The target is a PilZ domain-containing protein from Marinobacter: MEHRLSKRIPGRVSLLVFKRGMPVATGLVQDASRRGVFVATDYDDVKLNQTVELELYYPDRTMESLRRLKAHVVRKSEQGIGLDFDMVENDALCIAHLLQWLQQHPKAQRHYSPMH

The starting design is a nanobody: QVQLVESGGGMVQPGGSLRLSCAASGFTFSNYVLSWVRRAPGKGPEWVSVIWFDDDYTSYADSVEGRFTISRDNAKNTLYLQMNSLKPEDTALYYCARAPVAYTRGSRFYWGQGTQVTVSS

All structures and outcomes here come from a structural model, so they are plausible predictions that no experiment has checked. Residues are numbered sequentially along each chain, not by an antibody scheme.

The nanobody sits on the target with both its binding loops (CDRs) and its framework. In CDR2, W52 lies across target S14, L15 and L16, while D56, Y57 and S59 reach a charged area around target E55, R61, R67 and R68. Framework residues V37, P45 and W47 gather around target M22, and V33 in CDR1 touches target L16. CDR3 follows the target strand from P23 to L28.

Each variant is compared with the parent sequence, the best design so far. Its swaps are carried forward only if it ranks higher.

## Positions 52, 53 and 54

What do W52→V, F53→V and D54→Y do in CDR2? Predicted binding is much weaker. In the parent sequence, W52 covers target S14 to L16 and hydrogen-bonds to target E55, F53 rests against target Y57 and Y112, and D54 hydrogen-bonds to target Y57. The variant cannot be placed reliably. Valine lacks tryptophan's broad ring and hydrogen-bond donor, a plausible cost, though the swaps cannot be judged separately.

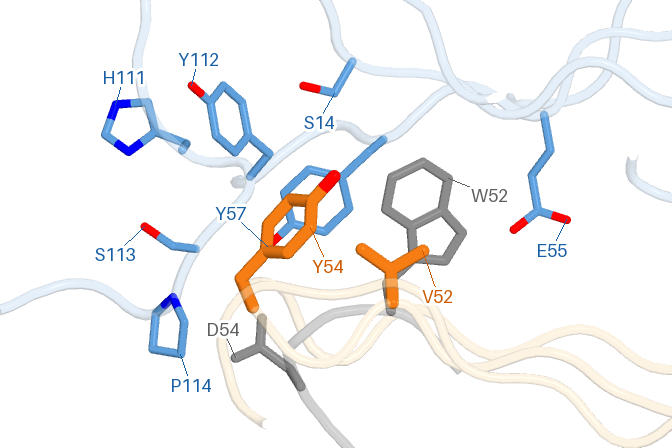
W52→V and D54→Y laid onto the parent pose near target S14, E55 and Y57, with old side chains gray, new ones orange and target residues blue. The close-ups each come from a single predicted structure, whose polar contacts are dashed; only those that persist from model to model count as bonds in the text.

## Positions 59 and 109

How does S59→K in CDR2 fare with F109→Y in CDR3? The pair is expected to reduce affinity greatly. Binder S59 hydrogen-bonds to target E55 and R68, and binder F109 lies against target P23 and V24. With no dependable pose for the variant, the cause is an inference: lysine may crowd or repel the arginine, and tyrosine's hydroxyl may suit the nonpolar patch poorly.

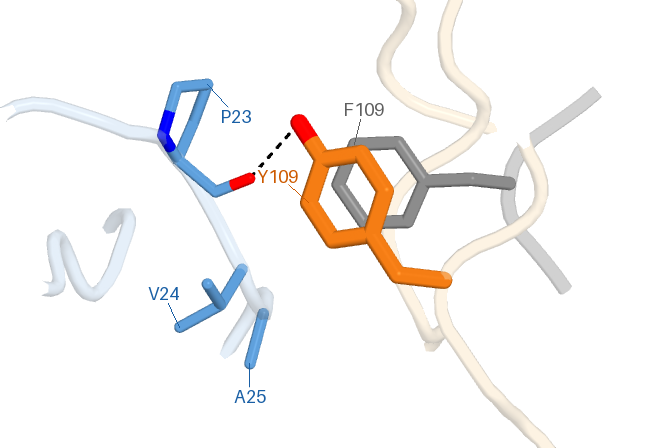
F109→Y beside target P23, V24 and A25.

## Positions 53 and 56

What follows from F53→P and D56→E in CDR2? They are predicted to be harmful. Proline keeps no steady contact where phenylalanine met target Y57 and Y112. The salt bridge from binder D56 to target R61 gives way to a backbone hydrogen bond, and binder Y57 loses its bond to the backbone of target Y58. Keeping a charge does not guarantee keeping its pairing.

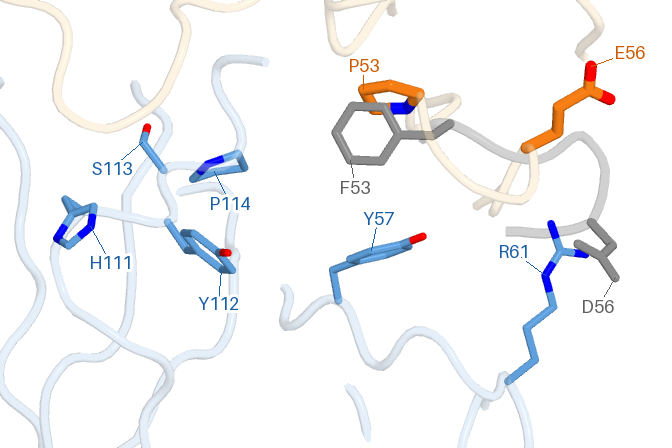
F53→P and D56→E near target Y57, R61 and Y112.

## Positions 56 and 109

What if glutamine enters CDR2 and CDR3 through D56→Q and F109→Q? Predicted binding is far weaker, and the model finds no convincing placement. A neutral amide cannot replace the salt bridge from binder D56 to target R61, and it is a poor substitute for a ring against target P23 and V24. Either loss could matter.

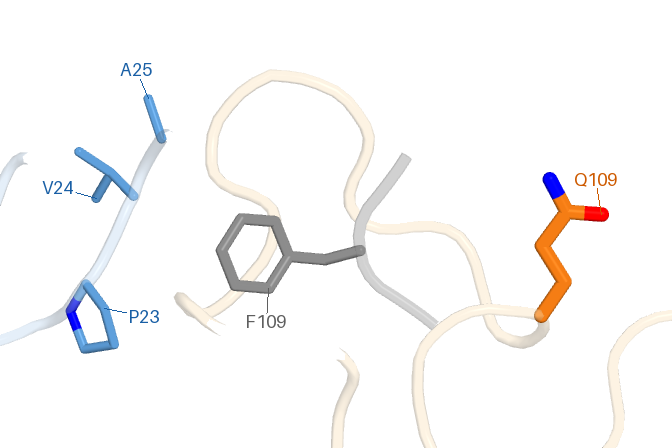
F109→Q laid onto the parent pose beside target P23, V24 and A25.

## Positions 35 and 57

How does the design respond to S35→Y in CDR1 and Y57→L in CDR2? Expected affinity drops sharply. Binder S35 only grazes target P23, but binder Y57 nestles against target Y57, Y58 and R67 and hydrogen-bonds to the backbone of target L56 and Y58. The new pose is uncertain. Leucine has no hydroxyl for those bonds, and tyrosine may be too large for position 35.

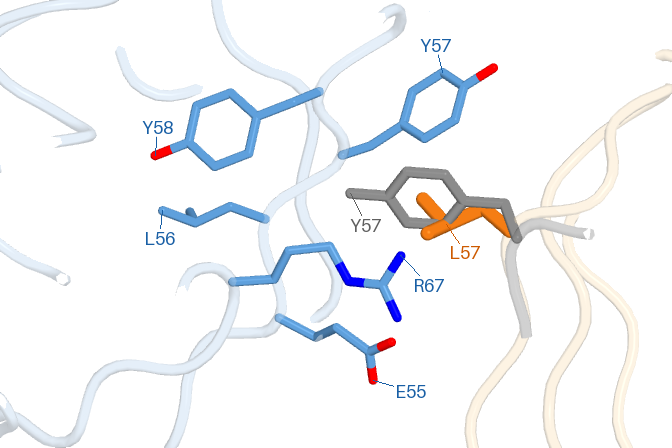
Binder Y57→L among target L56, Y57, Y58 and R67.

## Positions 53 and 103

What happens when F53→P in CDR2 is paired with Y103→E in CDR3? Predicted binding is stronger, and this becomes the parent sequence. Binder Y103 touched target L28 and A40 and hydrogen-bonded to target Q30. Glutamate keeps the L28 contact and forms a salt bridge with target R12, while proline again has no steady partner.

The pose shifts: binder D55 gains hydrogen bonds to target Y57 and R61, but binder D56 loses its salt bridge and binder Y57 its bonds to the target backbone. The new charge pair may outweigh these losses, though neither swap is tested alone.

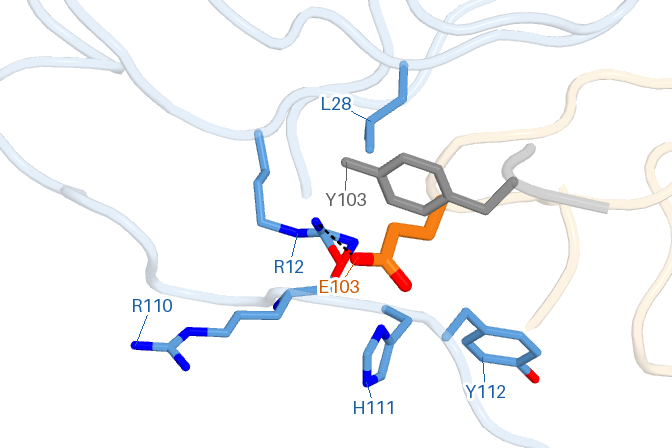
Y103→E near target R12 and L28, with the old binder laid onto the new pose.

## Positions 53, 103 and 104

Where does P53→F in CDR2 lead, together with E103→S and T104→G in CDR3? The set is expected to enhance affinity and is carried forward. Phenylalanine again meets target Y57. Serine trades the salt bridge with target R12 for a backbone hydrogen bond, and glycine only skims target A40, where threonine packed.

The gain may lie in restored CDR2 contacts: binder W52 bonds to target E55, binder D56 pairs with target R61, and binder Y57 bonds to the backbone of target L56. Binder D55 gives up its two bonds.

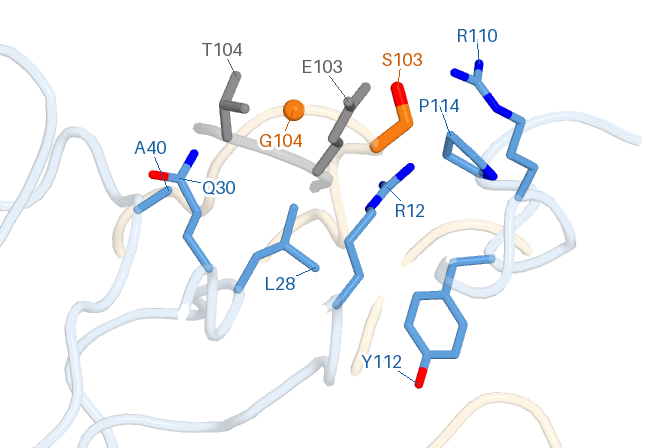
E103→S and T104→G near target R12, L28, Q30 and A40.

## Positions 102 and 104

What comes of A102→G and G104→T in CDR3? They are predicted to be helpful, and both join the parent sequence. Alanine hardly reached target L28, whereas glycine makes a backbone hydrogen bond to target R12. Threonine rests on target A40 and pairs backbone to backbone with target D42. Further along, binder G106 and S107 gain bonds to target D42, and S107 also to target T41. Glycine's flexibility and threonine's packing may together help the loop settle.

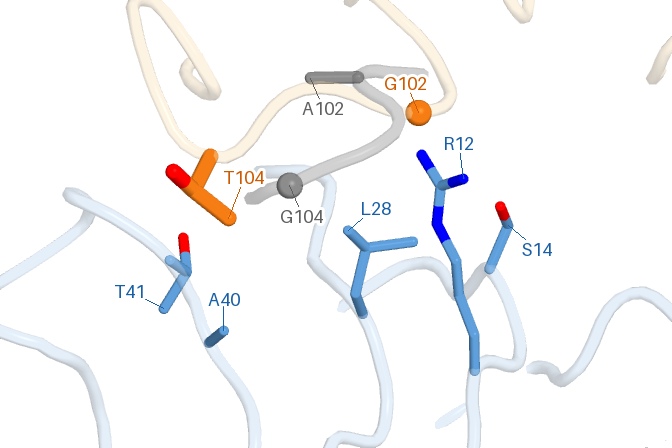
G104→T and A102→G near target R12, L28, A40 and T41, with the old binder laid onto the new pose.

## Positions 53 and 55

How does CDR2 take two prolines, F53→P and D55→P? Predicted binding is stronger, so both are kept. Binder P53 touches target Y57 as phenylalanine did, and position 55 has no steady contact before or after. The new contacts belong to binder D54 between them, which gains packing and a backbone hydrogen bond with target Y57 and a salt bridge with target R61. Proline restricts the backbone, so the pair may hold this aspartate in a useful orientation.

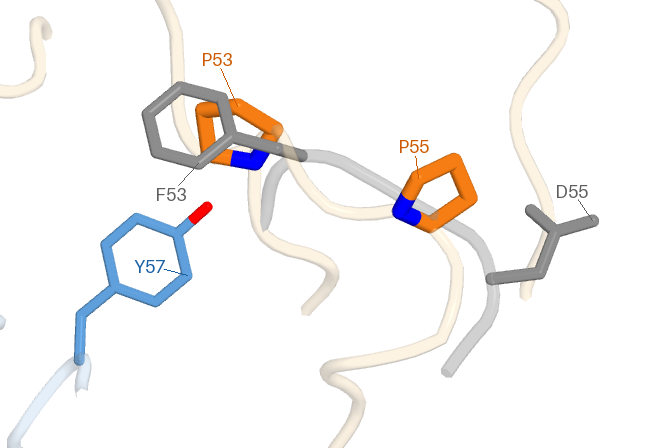
F53→P and D55→P beside target Y57.

## Positions 58, 59 and 107

What is the effect of T58→Y and S59→H in CDR2 with S107→W in CDR3? The combination is predicted to be very harmful. Position 58 loses its backbone bond to target R67, and position 59 exchanges a bond to target E55 for one to target R68. Binder S107 hydrogen-bonded with target T26, T41, D42 and Y43, whereas tryptophan simply lies on target V24 to T26. Binder R108 also loses its salt bridge with target D44. Added bulk seems a poor trade for this polar network.

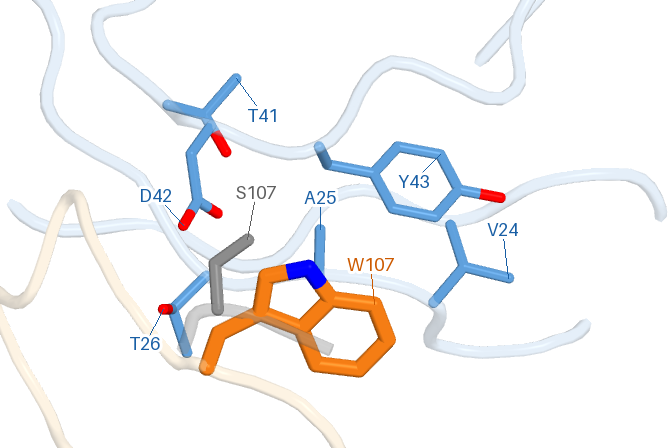
S107→W among target V24, A25, T26, T41, D42 and Y43.

## Positions 54 and 107

How do D54→G in CDR2 and S107→E in CDR3 compare with the parent sequence? Predicted binding is much weaker. Glycine forfeits the salt bridge to target R61 and most contact with target Y57, and binder D56 loses R61 as well. Glutamate replaces serine's hydrogen bonds with a negative charge near target D42, which probably repels it.

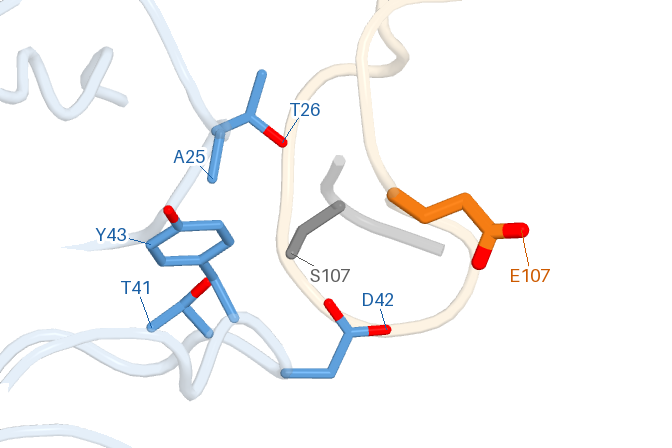
S107→E near target T26, T41, D42 and Y43.

## Positions 59 and 109 again

What about S59→A in CDR2 and F109→L in CDR3? These are expected to reduce affinity substantially. Alanine lacks the hydroxyl that bonded to target E55. Binder F109 covered target L16, P23, V24 and A25 and paired with the V24 backbone, but leucine only brushes target M22 and P23. The pose shifts, and binder W52 also loses its bond to target E55. Even chemically modest swaps can apparently unsettle a wide area.

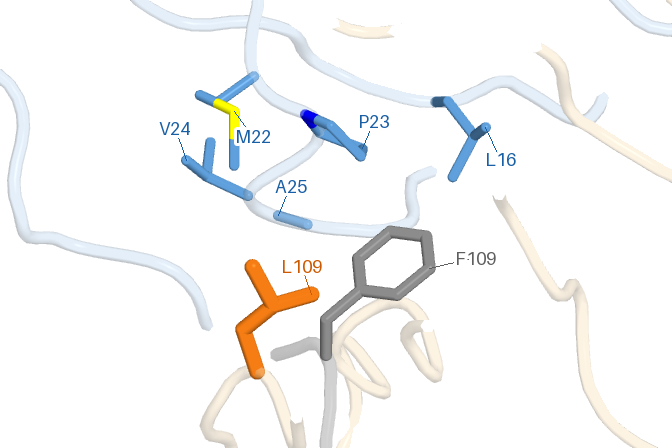
F109→L near target L16, M22, P23, V24 and A25.

## Positions 104 and 107

What do two rings, T104→Y and S107→H, bring to CDR3? Modelled affinity falls steeply. Tyrosine retains contact with target A40 and the backbone bond to target D42, while touching target T41 instead of L28. Histidine keeps none of serine's hydrogen bonds. Binder G102 and F109 also lose their bonds to target R12 and V24, respectively. The contacts cast suspicion on position 107 without isolating it.

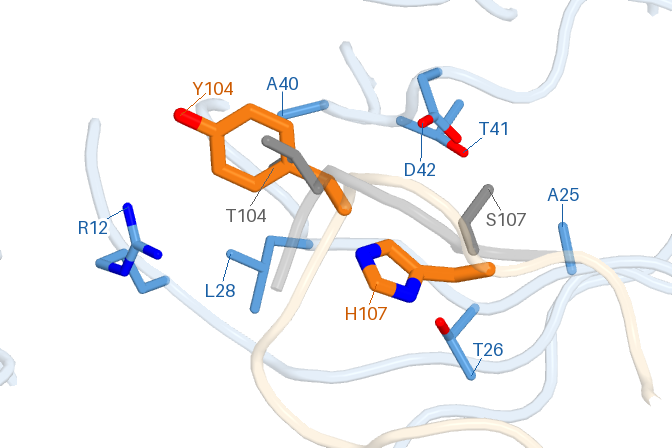
S107→H and T104→Y near target T26, L28, A40, T41 and D42.

## Positions 57 and 100

How does Y57→W in CDR2 turn out alongside P100→S in CDR3? Predicted binding is far weaker. Serine preserves the backbone bond to target T26. Tryptophan still lies against target Y57, Y58 and R67 and adds R61, but the bonds to the backbone of target L56 and Y58 disappear. Binder P53 and D54 each lose a contact with target Y57 too. This suggests that aromatic packing alone may not replace tyrosine here.

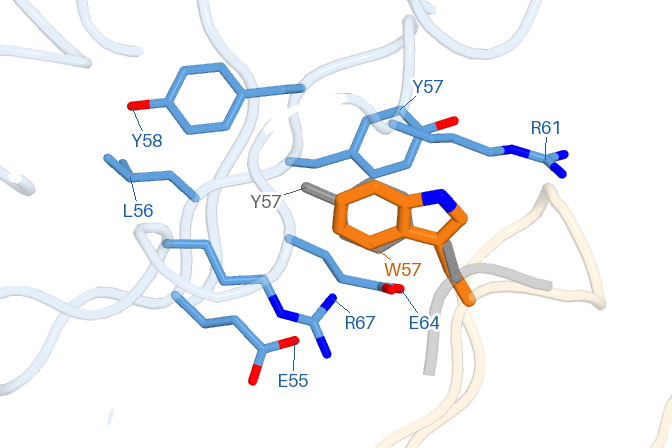
Binder Y57→W among target L56, Y57, Y58, R61 and R67.

## Positions 52, 101 and 104

What results from W52→N in CDR2 with V101→M and T104→V in CDR3? The three are predicted to be highly harmful, leaving no trustworthy pose to explain why. Asparagine is probably too small to cover target S14 to L16 as tryptophan does. The other swaps could disturb the packing of binder V101 on target Y57 and of binder T104 on target L28 and A40.

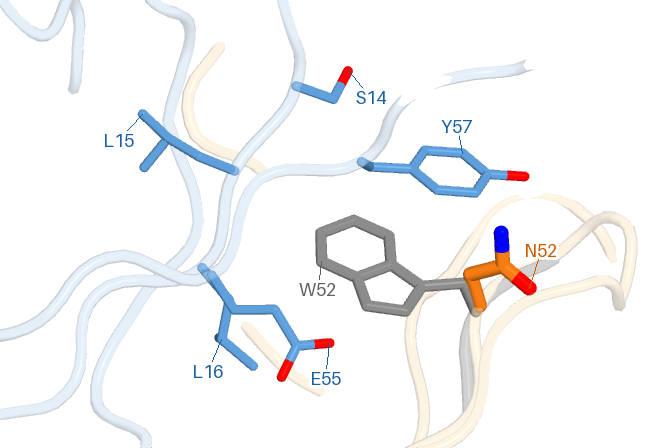
W52→N laid onto the parent pose near target S14, L15, L16, E55 and Y57.

## Positions 35, 52 and 57

How does S35→M in CDR1 combine with W52→Y and Y57→Q in CDR2? A large loss of affinity is expected, and the variant's placement is unresolved. Methionine adds bulk where serine scarcely met target P23. Tyrosine may not reproduce tryptophan's reach across target L16 and E55, and glutamine has no ring to lay against target Y57, Y58 and R67.

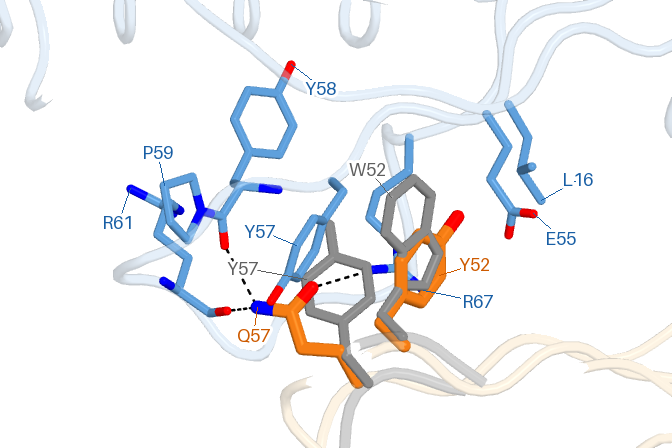
Binder Y57→Q and W52→Y near target L16, E55, Y57, Y58 and R67.

## The resulting design

The best design overall is the variant with two CDR2 prolines: QVQLVESGGGMVQPGGSLRLSCAASGFTFSNYVLSWVRRAPGKGPEWVSVIWPDPDYTSYADSVEGRFTISRDNAKNTLYLQMNSLKPEDTALYYCARAPVGSTRGSRFYWGQGTQVTVSS

It differs from the start by F53→P, D55→P, A102→G and Y103→S. Its predicted binding is much stronger, and its interface is modelled with confidence.

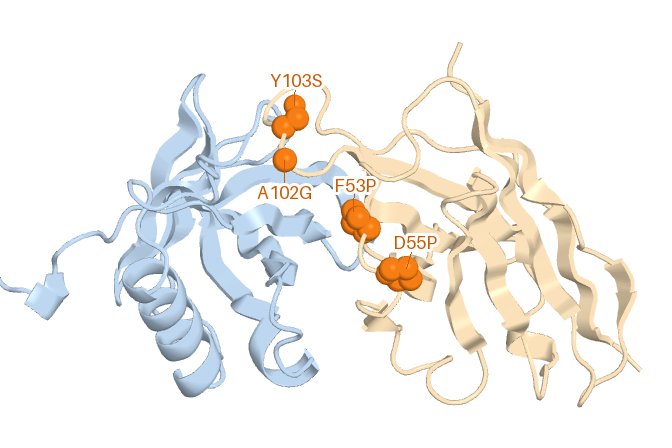
The whole final complex, with the target pale blue, the binder pale orange and side chains that differ from the start as orange spheres.

## What this target wants

The predictions favor three aromatic anchors on the binder: tryptophan at 52 to cover target S14 to L16 and bond to E55, tyrosine at 57 to reach the backbone of target L56 and Y58, and phenylalanine at 109 over target L16 and P23 to A25. Nonpolar framework residues, never varied here, cover target F18, M22 and P23.

Around these, they favor short polar side chains: aspartates at binder 54 and 56 for target R61, serine at 59 for target E55, and serine at 107 between target T26 and D42. Binder T104 and R108 extend this contact to target A40 and D44. Prolines at 53 and 55 and small residues at 102 and 103 may serve mainly to shape the loops, although P53 appears in both higher- and lower-ranked variants.

The predictions argue against bulk or negative charge at binder 107, removing the acids that face target R61, and replacing S59 or the aromatic anchors, even with similar residues. Because every variant combines swaps, these preferences are firmer as a pattern than at any single position.